# Reading an antibody interface with a BON domain-containing protein

The target is a BON domain-containing protein from the Terrabacteria group, or possibly one domain of it.

Target sequence: MNTRPSQQPPGHYELRIEGHLSEHWSTWFDGLTLTHADDGTTILRGPVTDQAQLHGLIARIRDLGATLLSVNVSDADS

Starting antibody Fv: VH: EVTLKESGPALVKPTQTLTLTCTFSGFSGGGKRLLLGWIRQPPGKALEWLANILGEDNKHYNPSLKNRLTISKDTSKNQVVLTMTNMDPVDTATYYCARVTRYAFAVWGQGTMVTVSS VL: DIQMTQSPSSLSASVGDRVTITCLASEDIGDGLAWYQQKPGKAPKLLIYAADKLQSGVPSRFSGSGSGTDYTLTISSLQPEDFATYYCQQGEELPLTFGGGTKVEIK

Predicted starting complex, target first:
């Protein structure tokens, strides 16, 4: 049986946050890449190994007082 | 419902090391999602940021004081500890711990006054 | 480091007055600005975050505005409990920095 290479490595996620989030917060999010979108939102991008890590990231967004706008996932294999 | 209380000595002599403790409650996830900072205010003067701790390993220091400050979490006691070396009378201030958010310090402890004199 | 310059440093006002306090940042800080109220012997209390968002429990007579480098705190009708010192703070870049304060006194 294949290991699940399309699900291994981890799924790639984009979490969009309302407003601008300064770069010094990037270390709060387990090393996900922080980028600023043209619409003034902030996007956290990177691999997420499982649902527990995803829910942990969502909790970290709430804890810093930010508003989560969307979560997008890529199903694409490499 | 985050609650914060500072404790430490009221009087410190010049050159000594100050150790301050912030006892906290009300954080989800206990210490793993801790968002705390330290700020001081000399009597009659403006506020000055000292340091933040974000969880256990994410620490930021005011670079004007970086070589004097250490912030850590005491995992056994729901406490954050700030140490400040080589105290001087100009460091006389009220010291606050506060809950950090992306923009601001949303919840403050009552503060603890530290006087540095001979 | 981003300097925050508040003006005025003090003002006298009467109950019912509209009060305006200005904060200037030395660099663009976007929406990364907060306003605090501090009464003597007390810790600061957050009033406004993200330049214009009202903190929970803060009366609606407080409002914030501005972007870029120029920010304003407005008290639309001053109340007796509003006599205090007000500070701005930028949260955009480290080190986090505060303005010098504006003392609002009873006339």
């Amino acid at each position: 049986m294949n290991t699940r290479p399309s699900q291994q490595p981890p799924g790639h996620y984009e979490l969009r946050i309302e407003g601008h989030l300064s770069e010094h917060w990037s270390t709060w999010f387990d090393g996900l890449t922080l980028t600023h979108a043209d619409d003034g939102t902030t996007i956290l991008r990177g691999p997420v190994t499982d649902q527990a890590q995803l829910h942990g990231l969502i909790a970290r967004i709430r804890d810093l007082g930010a508003t989560l706008l969307s979560v997008n996932v890529s199903d694409a294999d490499s | 419902e985050v609650t914060l209380k500072e404790s430490g000595p009221a009087l410190v002599k010049p050159t000594q090391t100050l150790t301050l403790t912030c006892t906290f409650s009300g954080f989800s996830g206990g210490g793993k999602r801790l968002l705390l900072g330290w700020i001081r205010q000399p009597p009659g003067k403006a506020l000055e940021w000292l340091a933040n701790i974000l969880g256990e390993d994410n620490k930021h220091y005011n670079p004007s004081l970086k070589n004097r400050l250490t912030i850590s979490k005491d995992t056994s006691k729901n406490q954050v500890v700030l140490t400040m070396t080589n105290m001087d009378p100009v460091d006389t201030a009220t010291y606050y711990c506060a809950r950090v958010t992306r923009y601001a310090f949303a919840v403050w402890g009552q503060g603890t006054m530290v006087t540095v004199s001979s | 480091d981003i300097q925050m310059t508040q003006s005025p440093s003090s003002l006298s006002a009467s109950v019912g007055d509209r009060v305006t306090i200005t904060c200037l940042a030395s660099e663009d800080i976007g929406d990364g600005l907060a306003w605090y109220q501090q009464k003597p012997g007390k810790a600061p209390k957050l009033l406004i975050y993200a330049a214009d968002k009202l903190q929970s429990g803060v009366p609606s007579r407080f409002s914030g505005s501005g972007s870029g480098t120029d920010y304003t705190l407005t008290i639309s009708s001053l109340q007796p409990e509003d006599f205090a010192t007000y500070y701005c703070q930028q949260g955009e870049e480290l080190p986090l920095t505060f303005g010098g304060g504006t003392k609002v006194e009873i006339k």

The target's site combines helical residues (His24, Trp25, Thr27, Trp28, Ala59, Arg60, Arg62, Asp63 and Leu64), loop residues (Glu18 to Ser22, Gly65 and Ala66) and Ile17 on a strand. Numbering runs sequentially along each chain, without an antibody scheme. All structures here are modeled, so every effect on binding is a prediction.

## Trial 1: heavy-chain Y103N

Heavy-chain Tyr103, in CDR-H3, grazes target Glu18 and His20. Is any binding benefit predicted from asparagine?

Result: None. It is a predicted liability. Asn103 hydrogen-bonds to target Ser22, Trp25 and the His20 backbone, but heavy-chain Leu35, Leu54 and Asn58 lose some packing. The new bonds may not repay the cost of taking polar groups out of water. Tyrosine stays.

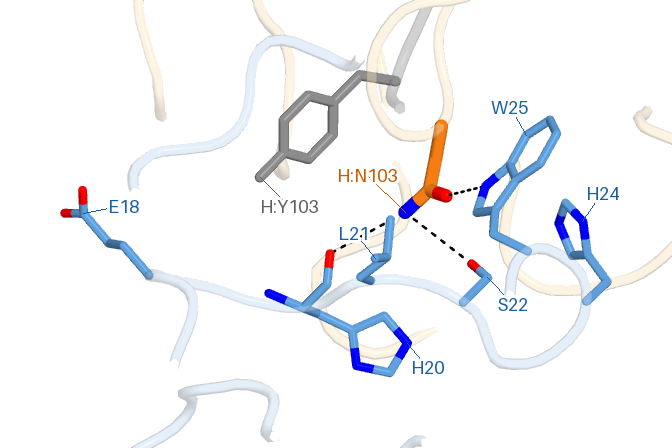
Heavy-chain Y103N near target His20, Ser22 and Trp25, with the old side chain gray, the new one orange and target residues blue. These views use one predicted model apiece and draw its polar contacts as dashes; the text counts only contacts that most of the models share.

## Trial 2: heavy-chain T101W + R102F + light-chain E92S

In CDR-H3, heavy-chain Thr101 brushes target Trp25 and Leu64, while Arg102 packs against target Leu21, Leu64 and Ala66 and bonds to the Glu18, His20 and Leu64 backbones. Light-chain Glu92, in CDR-L3, hydrogen-bonds to target His20 and Ser22. Do these replacements make the binder less sticky?

Result: Yes, far less sticky by prediction, and they are dropped. No reliable pose emerges, so contacts cannot explain the loss or single out a replacement.

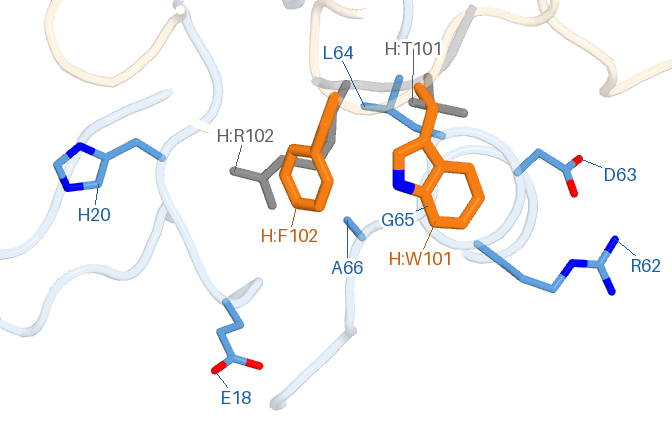
Heavy-chain T101W + R102F with target Glu18, His20 and Leu64.

## Trial 3: heavy-chain G55A + N58D + Y103F

In CDR-H2, heavy-chain Gly55 skims target Trp28, and Asn58 rests on target Thr27, bonding to its backbone. Heavy-chain Tyr103 grazes target Glu18 and His20. Is predicted binding better or worse than for the best design so far?

Result: Worse, so the starting design stands. Asp58 bonds to target Thr27 and the Trp28 backbone, Ala55 has no stable contact, and Phe103 only brushes target His20. Heavy-chain Leu35 loses target Asp63 and Leu64, but the cause remains unresolved.

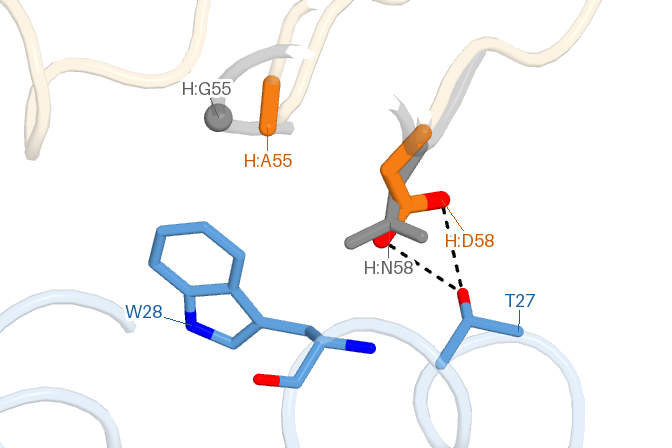
Heavy-chain G55A + N58D beside target Thr27 and Trp28.

## Trial 4: heavy-chain N58T

Threonine replaces heavy-chain Asn58, which lies against target Thr27 and bonds to its backbone. Is that a help, a hindrance or neither?

Result: Neither, really, for predicted binding. Thr58 hardly reaches Thr27, while heavy-chain Tyr103 gains a bond to the target His20 backbone, perhaps compensating. Asparagine stays.

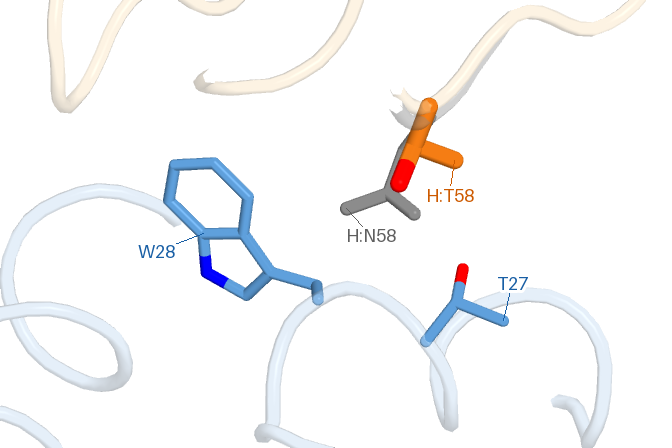
Heavy-chain N58T beside target Thr27 and Trp28.

## Trial 5: heavy-chain R33S + A104G + A106P

Heavy-chain Arg33, in CDR-H1, lies against target Trp28, Ala59 and Asp63, forming a salt bridge with Asp63 close to the positive Arg62. Heavy-chain Ala104 and Ala106, in CDR-H3, have no lasting target contact. Is there any binding benefit?

Result: Yes, a predicted benefit, and all three are carried forward. Ser33 hydrogen-bonds to target Asp63 and fits against Ala59 and Arg60. Heavy-chain Phe27 now meets target Asp63, and heavy-chain His60 bonds to target Thr27. Relieving charge repulsion may help, though Gly104 and Pro106, still away from the target, could contribute by reshaping their loop.

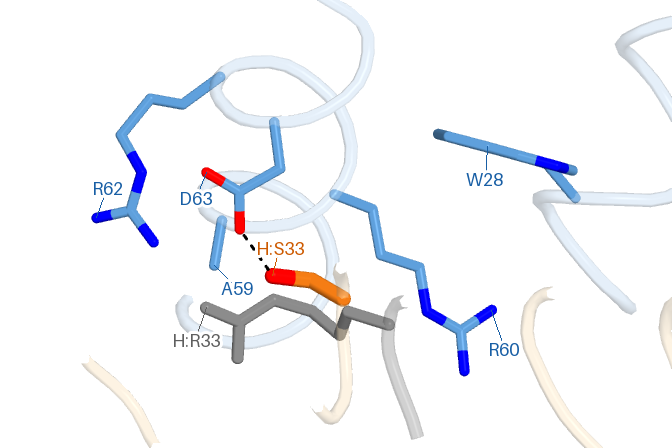
Heavy-chain R33S among target Ala59, Arg60, Arg62 and Asp63.

## Trial 6: heavy-chain R102Q

Heavy-chain Arg102 now lies against target Leu21, Gly65 and Ala66, bonding to the Glu18, His20 and Leu64 backbones. Does glutamine make the binder less sticky?

Result: No, about equally sticky in the model. Gln102 loses the Glu18 and His20 bonds but keeps the main-chain bond to Leu64 and packs against target Leu21, Trp25, Leu64 and Ala66. The positive charge appears dispensable, though arginine stays.

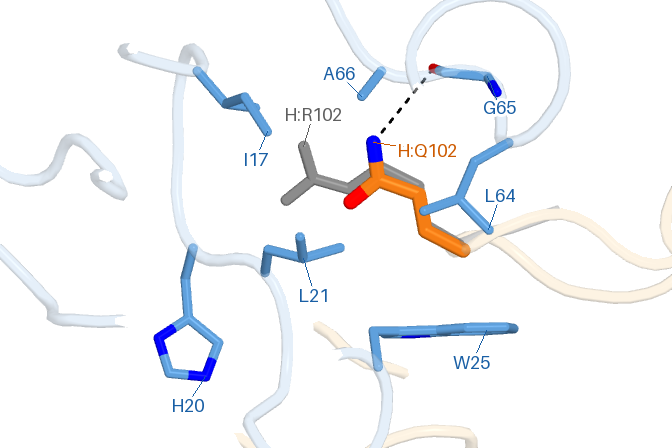
Heavy-chain R102Q among target Leu21, Trp25, Leu64 and Ala66.

## Trial 7: heavy-chain F27R + H60Y + light-chain E92T

Heavy-chain Phe27 (CDR-H1) rests on target Asp63, heavy-chain His60 (CDR-H2) bonds to target Thr27, and light-chain Glu92 bonds to target His20 and Ser22. Do the replacements leave predicted binding better or worse?

Result: Worse, and none is kept. Arg27 has no stable contact, while Tyr60 bonds to target Thr27 and the His24 backbone. Thr92 offers only main-chain bonds, to target Ser22 and His24. Losing the phenylalanine's packing or the glutamate's side-chain bonds could be responsible.

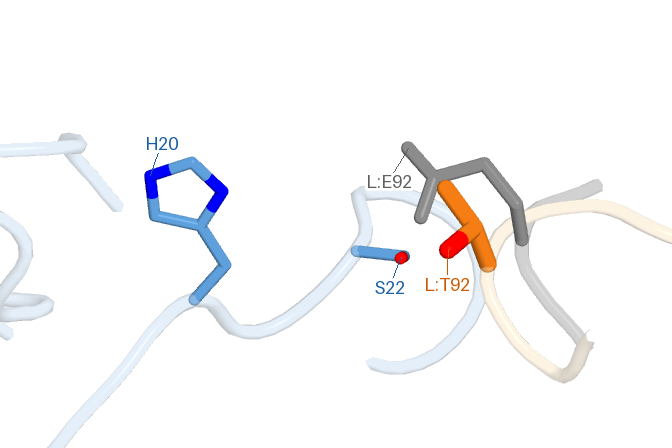
Light-chain E92T beside target His20 and Ser22.

## Trial 8: heavy-chain T101Y

Heavy-chain Thr101 now sits against target Leu64. What is your verdict on tyrosine: help, hindrance or neither?

Result: Neither, by prediction, so threonine stays. Tyr101 also reaches target Gly65, but heavy-chain Phe27 and Ser33 lose packing, which may cancel the gain.

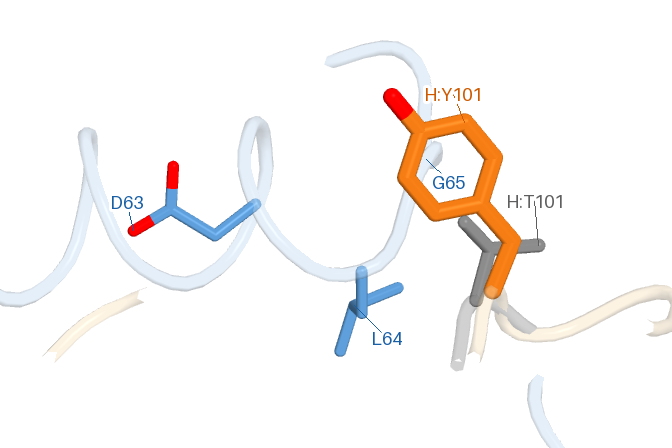
Heavy-chain T101Y near target Asp63, Leu64 and Gly65.

## Trial 9: heavy-chain N58I

Heavy-chain Asn58 now hydrogen-bonds to target Asp30 and the Thr27 backbone. Does isoleucine bring any binding benefit?

Result: No benefit and no harm are predicted. Ile58 packs against target Thr27 and Trp28, apparently an even trade of hydrogen bonds for nonpolar contact. It is not adopted.

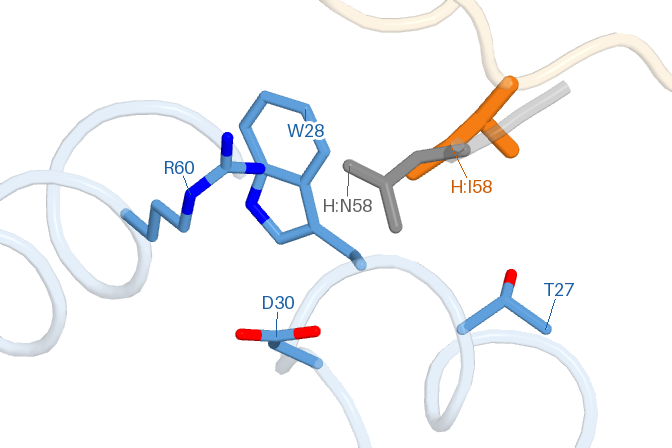
Heavy-chain N58I near target Thr27, Trp28 and Asp30.

## Trial 10: light-chain G91I

Light-chain Gly91, in CDR-L3, bonds through its backbone to target His24. With isoleucine here, does the binder become less sticky?

Result: No, it is predicted to be about as sticky, and glycine stays. Ile91 keeps the bond, which needs no side chain, and its added contact with target Trp25 seems to count for little.

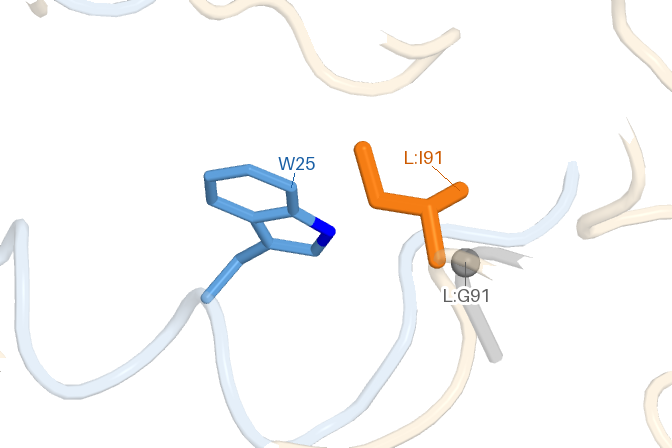
Light-chain G91I beside target Trp25.

## Trial 11: heavy-chain R102V

Valine replaces heavy-chain Arg102, which reaches past target Leu21 and Ala66 to the Glu18 and His20 backbones. Is binding better or worse than for the best design so far?

Result: Neither; computed binding looks about equal, and arginine remains. Like glutamine, Val102 fits against target Leu21, Trp25, Leu64 and Ala66 and keeps the main-chain bond to Leu64. These shared features may matter more than side-chain length.

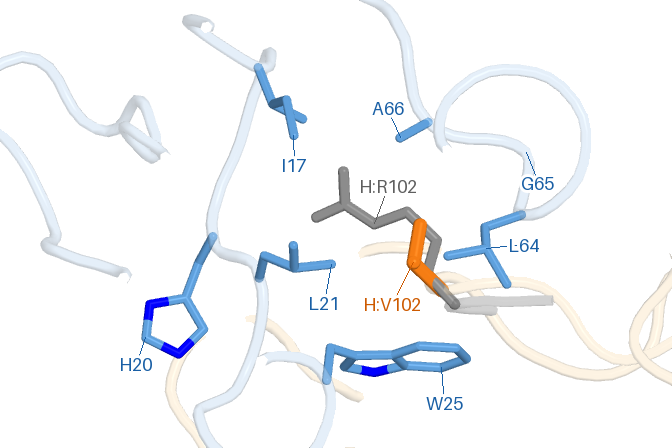
Heavy-chain R102V among target Leu21, Trp25, Leu64 and Ala66.

## Trial 12: heavy-chain S33G + light-chain L94S + L96I

Heavy-chain Ser33 touches target Ala59 and Arg60 and bonds to Asp63. In CDR-L3, light-chain Leu94 leans on target His24, which light-chain Leu96 only grazes. Is this set a help, a hindrance or neither?

Result: A large predicted hindrance, so it is dropped. Gly33 scarcely meets Asp63, Ser94 still touches His24, and Ile96 has no stable contact. Light-chain Glu92 also loses its bond to target Ser22. Lost hydrogen bonds and less nonpolar cover for His24 are plausible causes that this trial cannot separate.

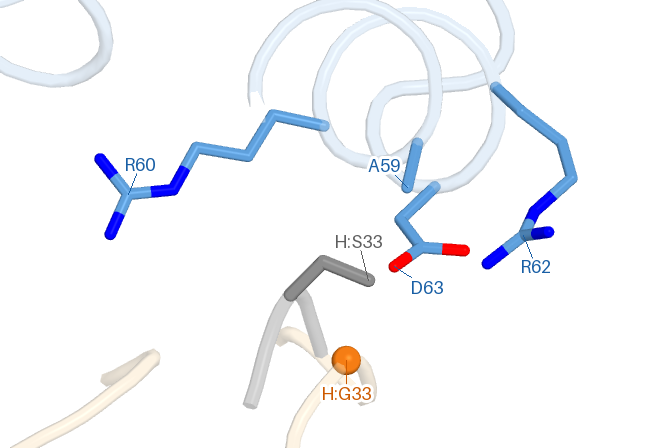
Heavy-chain S33G near target Ala59, Arg60 and Asp63.

## Trial 13: heavy-chain N58T

Threonine again replaces heavy-chain Asn58, which in this background bonds to target Asp30 and the Thr27 backbone. Is there any binding benefit?

Result: Yes, a predicted benefit, and it is carried forward. Thr58 packs against target Thr27 and Trp28, while heavy-chain Leu54 trades target Arg60 for Trp25. The same replacement is neutral in trial 4, so its value seems to depend on the surrounding loops. Isoleucine makes similar contacts without a gain, so packing alone is an incomplete explanation.

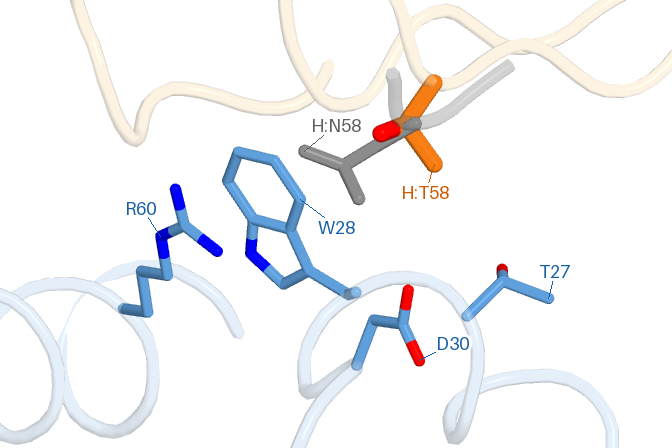
Heavy-chain N58T near target Thr27, Trp28 and Asp30.

## Trial 14: heavy-chain L54V + H60L + Y103L

Heavy-chain Leu54, in CDR-H2, lies against target Trp25 and Trp28. Heavy-chain His60 bonds to target Thr27, and heavy-chain Tyr103 now skims target Gly65. Does this set leave predicted binding better or worse?

Result: Far worse, and it is discarded. Val54 keeps both tryptophans and Leu103 still skims Gly65, but Leu60 cannot make histidine's bond. Heavy-chain Thr58 also leaves Thr27. A loosened hold on that helix may contribute, though no replacement is tested alone.

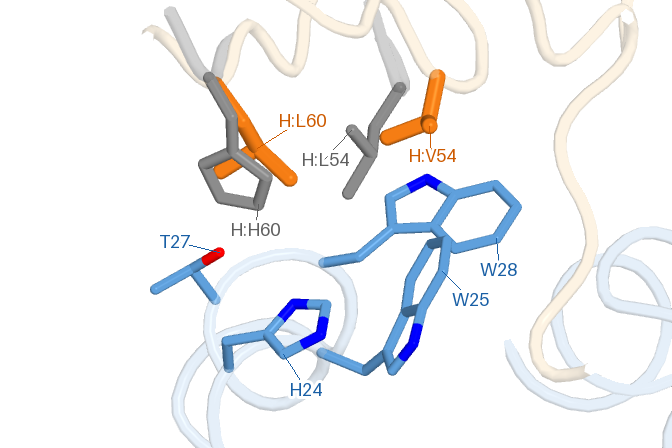
Heavy-chain L54V + H60L near target His24, Trp25, Thr27 and Trp28.

## Trial 15: heavy-chain L35I

Heavy-chain Leu35, in CDR-H1, contacts target Trp25 and Trp28. Does isoleucine make the binder less sticky?

Result: No, it is predicted to be stickier, and the replacement is kept. Ile35 contacts only Trp25, so the contacts do not explain the gain. Branching nearer the backbone may suit the available space.

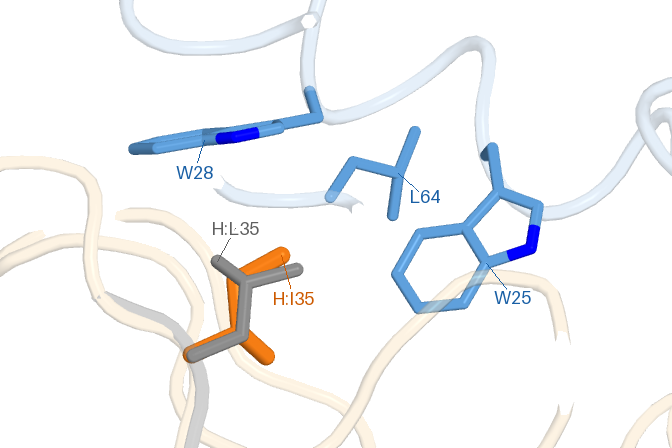
Heavy-chain L35I near target Trp25, Trp28 and Leu64.

## Trial 16: heavy-chain E56N

Heavy-chain Glu56, in CDR-H2, makes no consistent target contact. Is asparagine a help, a hindrance or neither?

Result: A large hindrance to predicted binding, so glutamate stays. Asn56 bonds to the target Thr27 backbone and rests on Trp28, but heavy-chain Thr58 loses both residues and heavy-chain His60 loses its Thr27 bond. The new contacts appear to displace more useful ones.

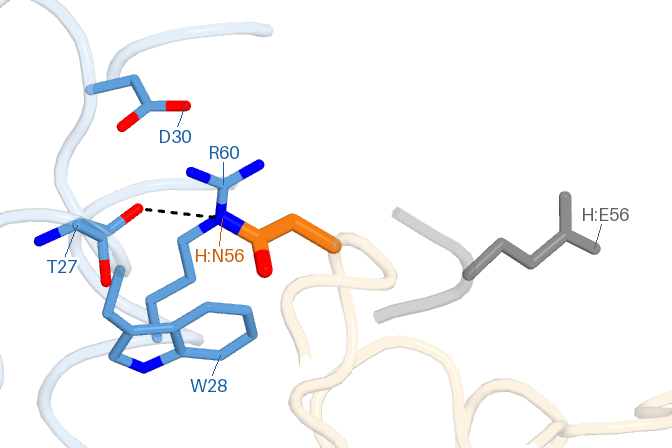
Heavy-chain E56N near target Thr27, Trp28, Asp30 and Arg60, with the old binder laid onto the new pose.

## The best design and what the target favors

The best design of the series comes from trial 15 and carries heavy-chain R33S + L35I + N58T + A104G + A106P. Its predicted binding is far better than the starting design's, and its interface is modeled with confidence.

Final sequence: VH: EVTLKESGPALVKPTQTLTLTCTFSGFSGGGKSLILGWIRQPPGKALEWLANILGEDTKHYNPSLKNRLTISKDTSKNQVVLTMTNMDPVDTATYYCARVTRYGFPVWGQGTMVTVSS VL: DIQMTQSPSSLSASVGDRVTITCLASEDIGDGLAWYQQKPGKAPKLLIYAADKLQSGVPSRFSGSGSGTDYTLTISSLQPEDFATYYCQQGEELPLTFGGGTKVEIK

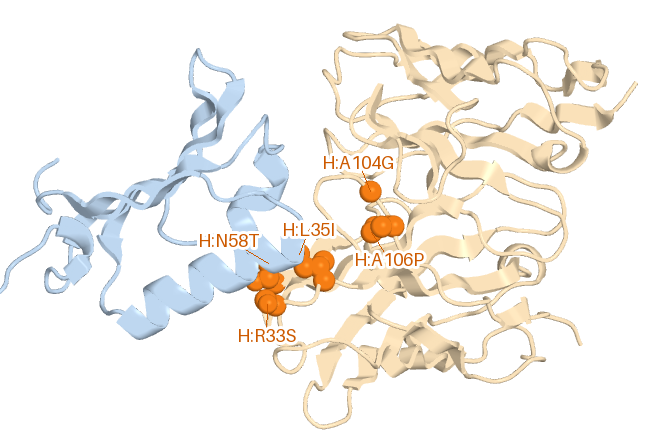
The whole final complex, with the target pale blue, the binder pale orange and side chains that differ from the start as orange spheres.

Against target Trp25 and Trp28, the predictions favor an aliphatic surface, supplied by heavy-chain Ile35, Leu54 and Val100. Beside it, they favor compact heavy-chain Thr58 and hydrogen-bonding His60 at target Thr27. Near target Arg62 and Asp63, they favor small, polar heavy-chain Ser33, at least in company with Gly104 and Pro106.

Heavy-chain position 102 accepts arginine, glutamine or valine, each packing against target Leu21 and Ala66 and keeping the main-chain bond to Leu64. Light-chain Glu92 supplies hydrogen bonds to target His20 and Ser22, and light-chain Leu94 covers target His24. Every set replacing either fares worse, though neither is tested alone.

The predictions give no reward for extra bulk alone at heavy-chain 101 or light-chain 91. They argue against asparagine at heavy-chain 56 or 103, where new hydrogen bonds come with the loss of existing packing.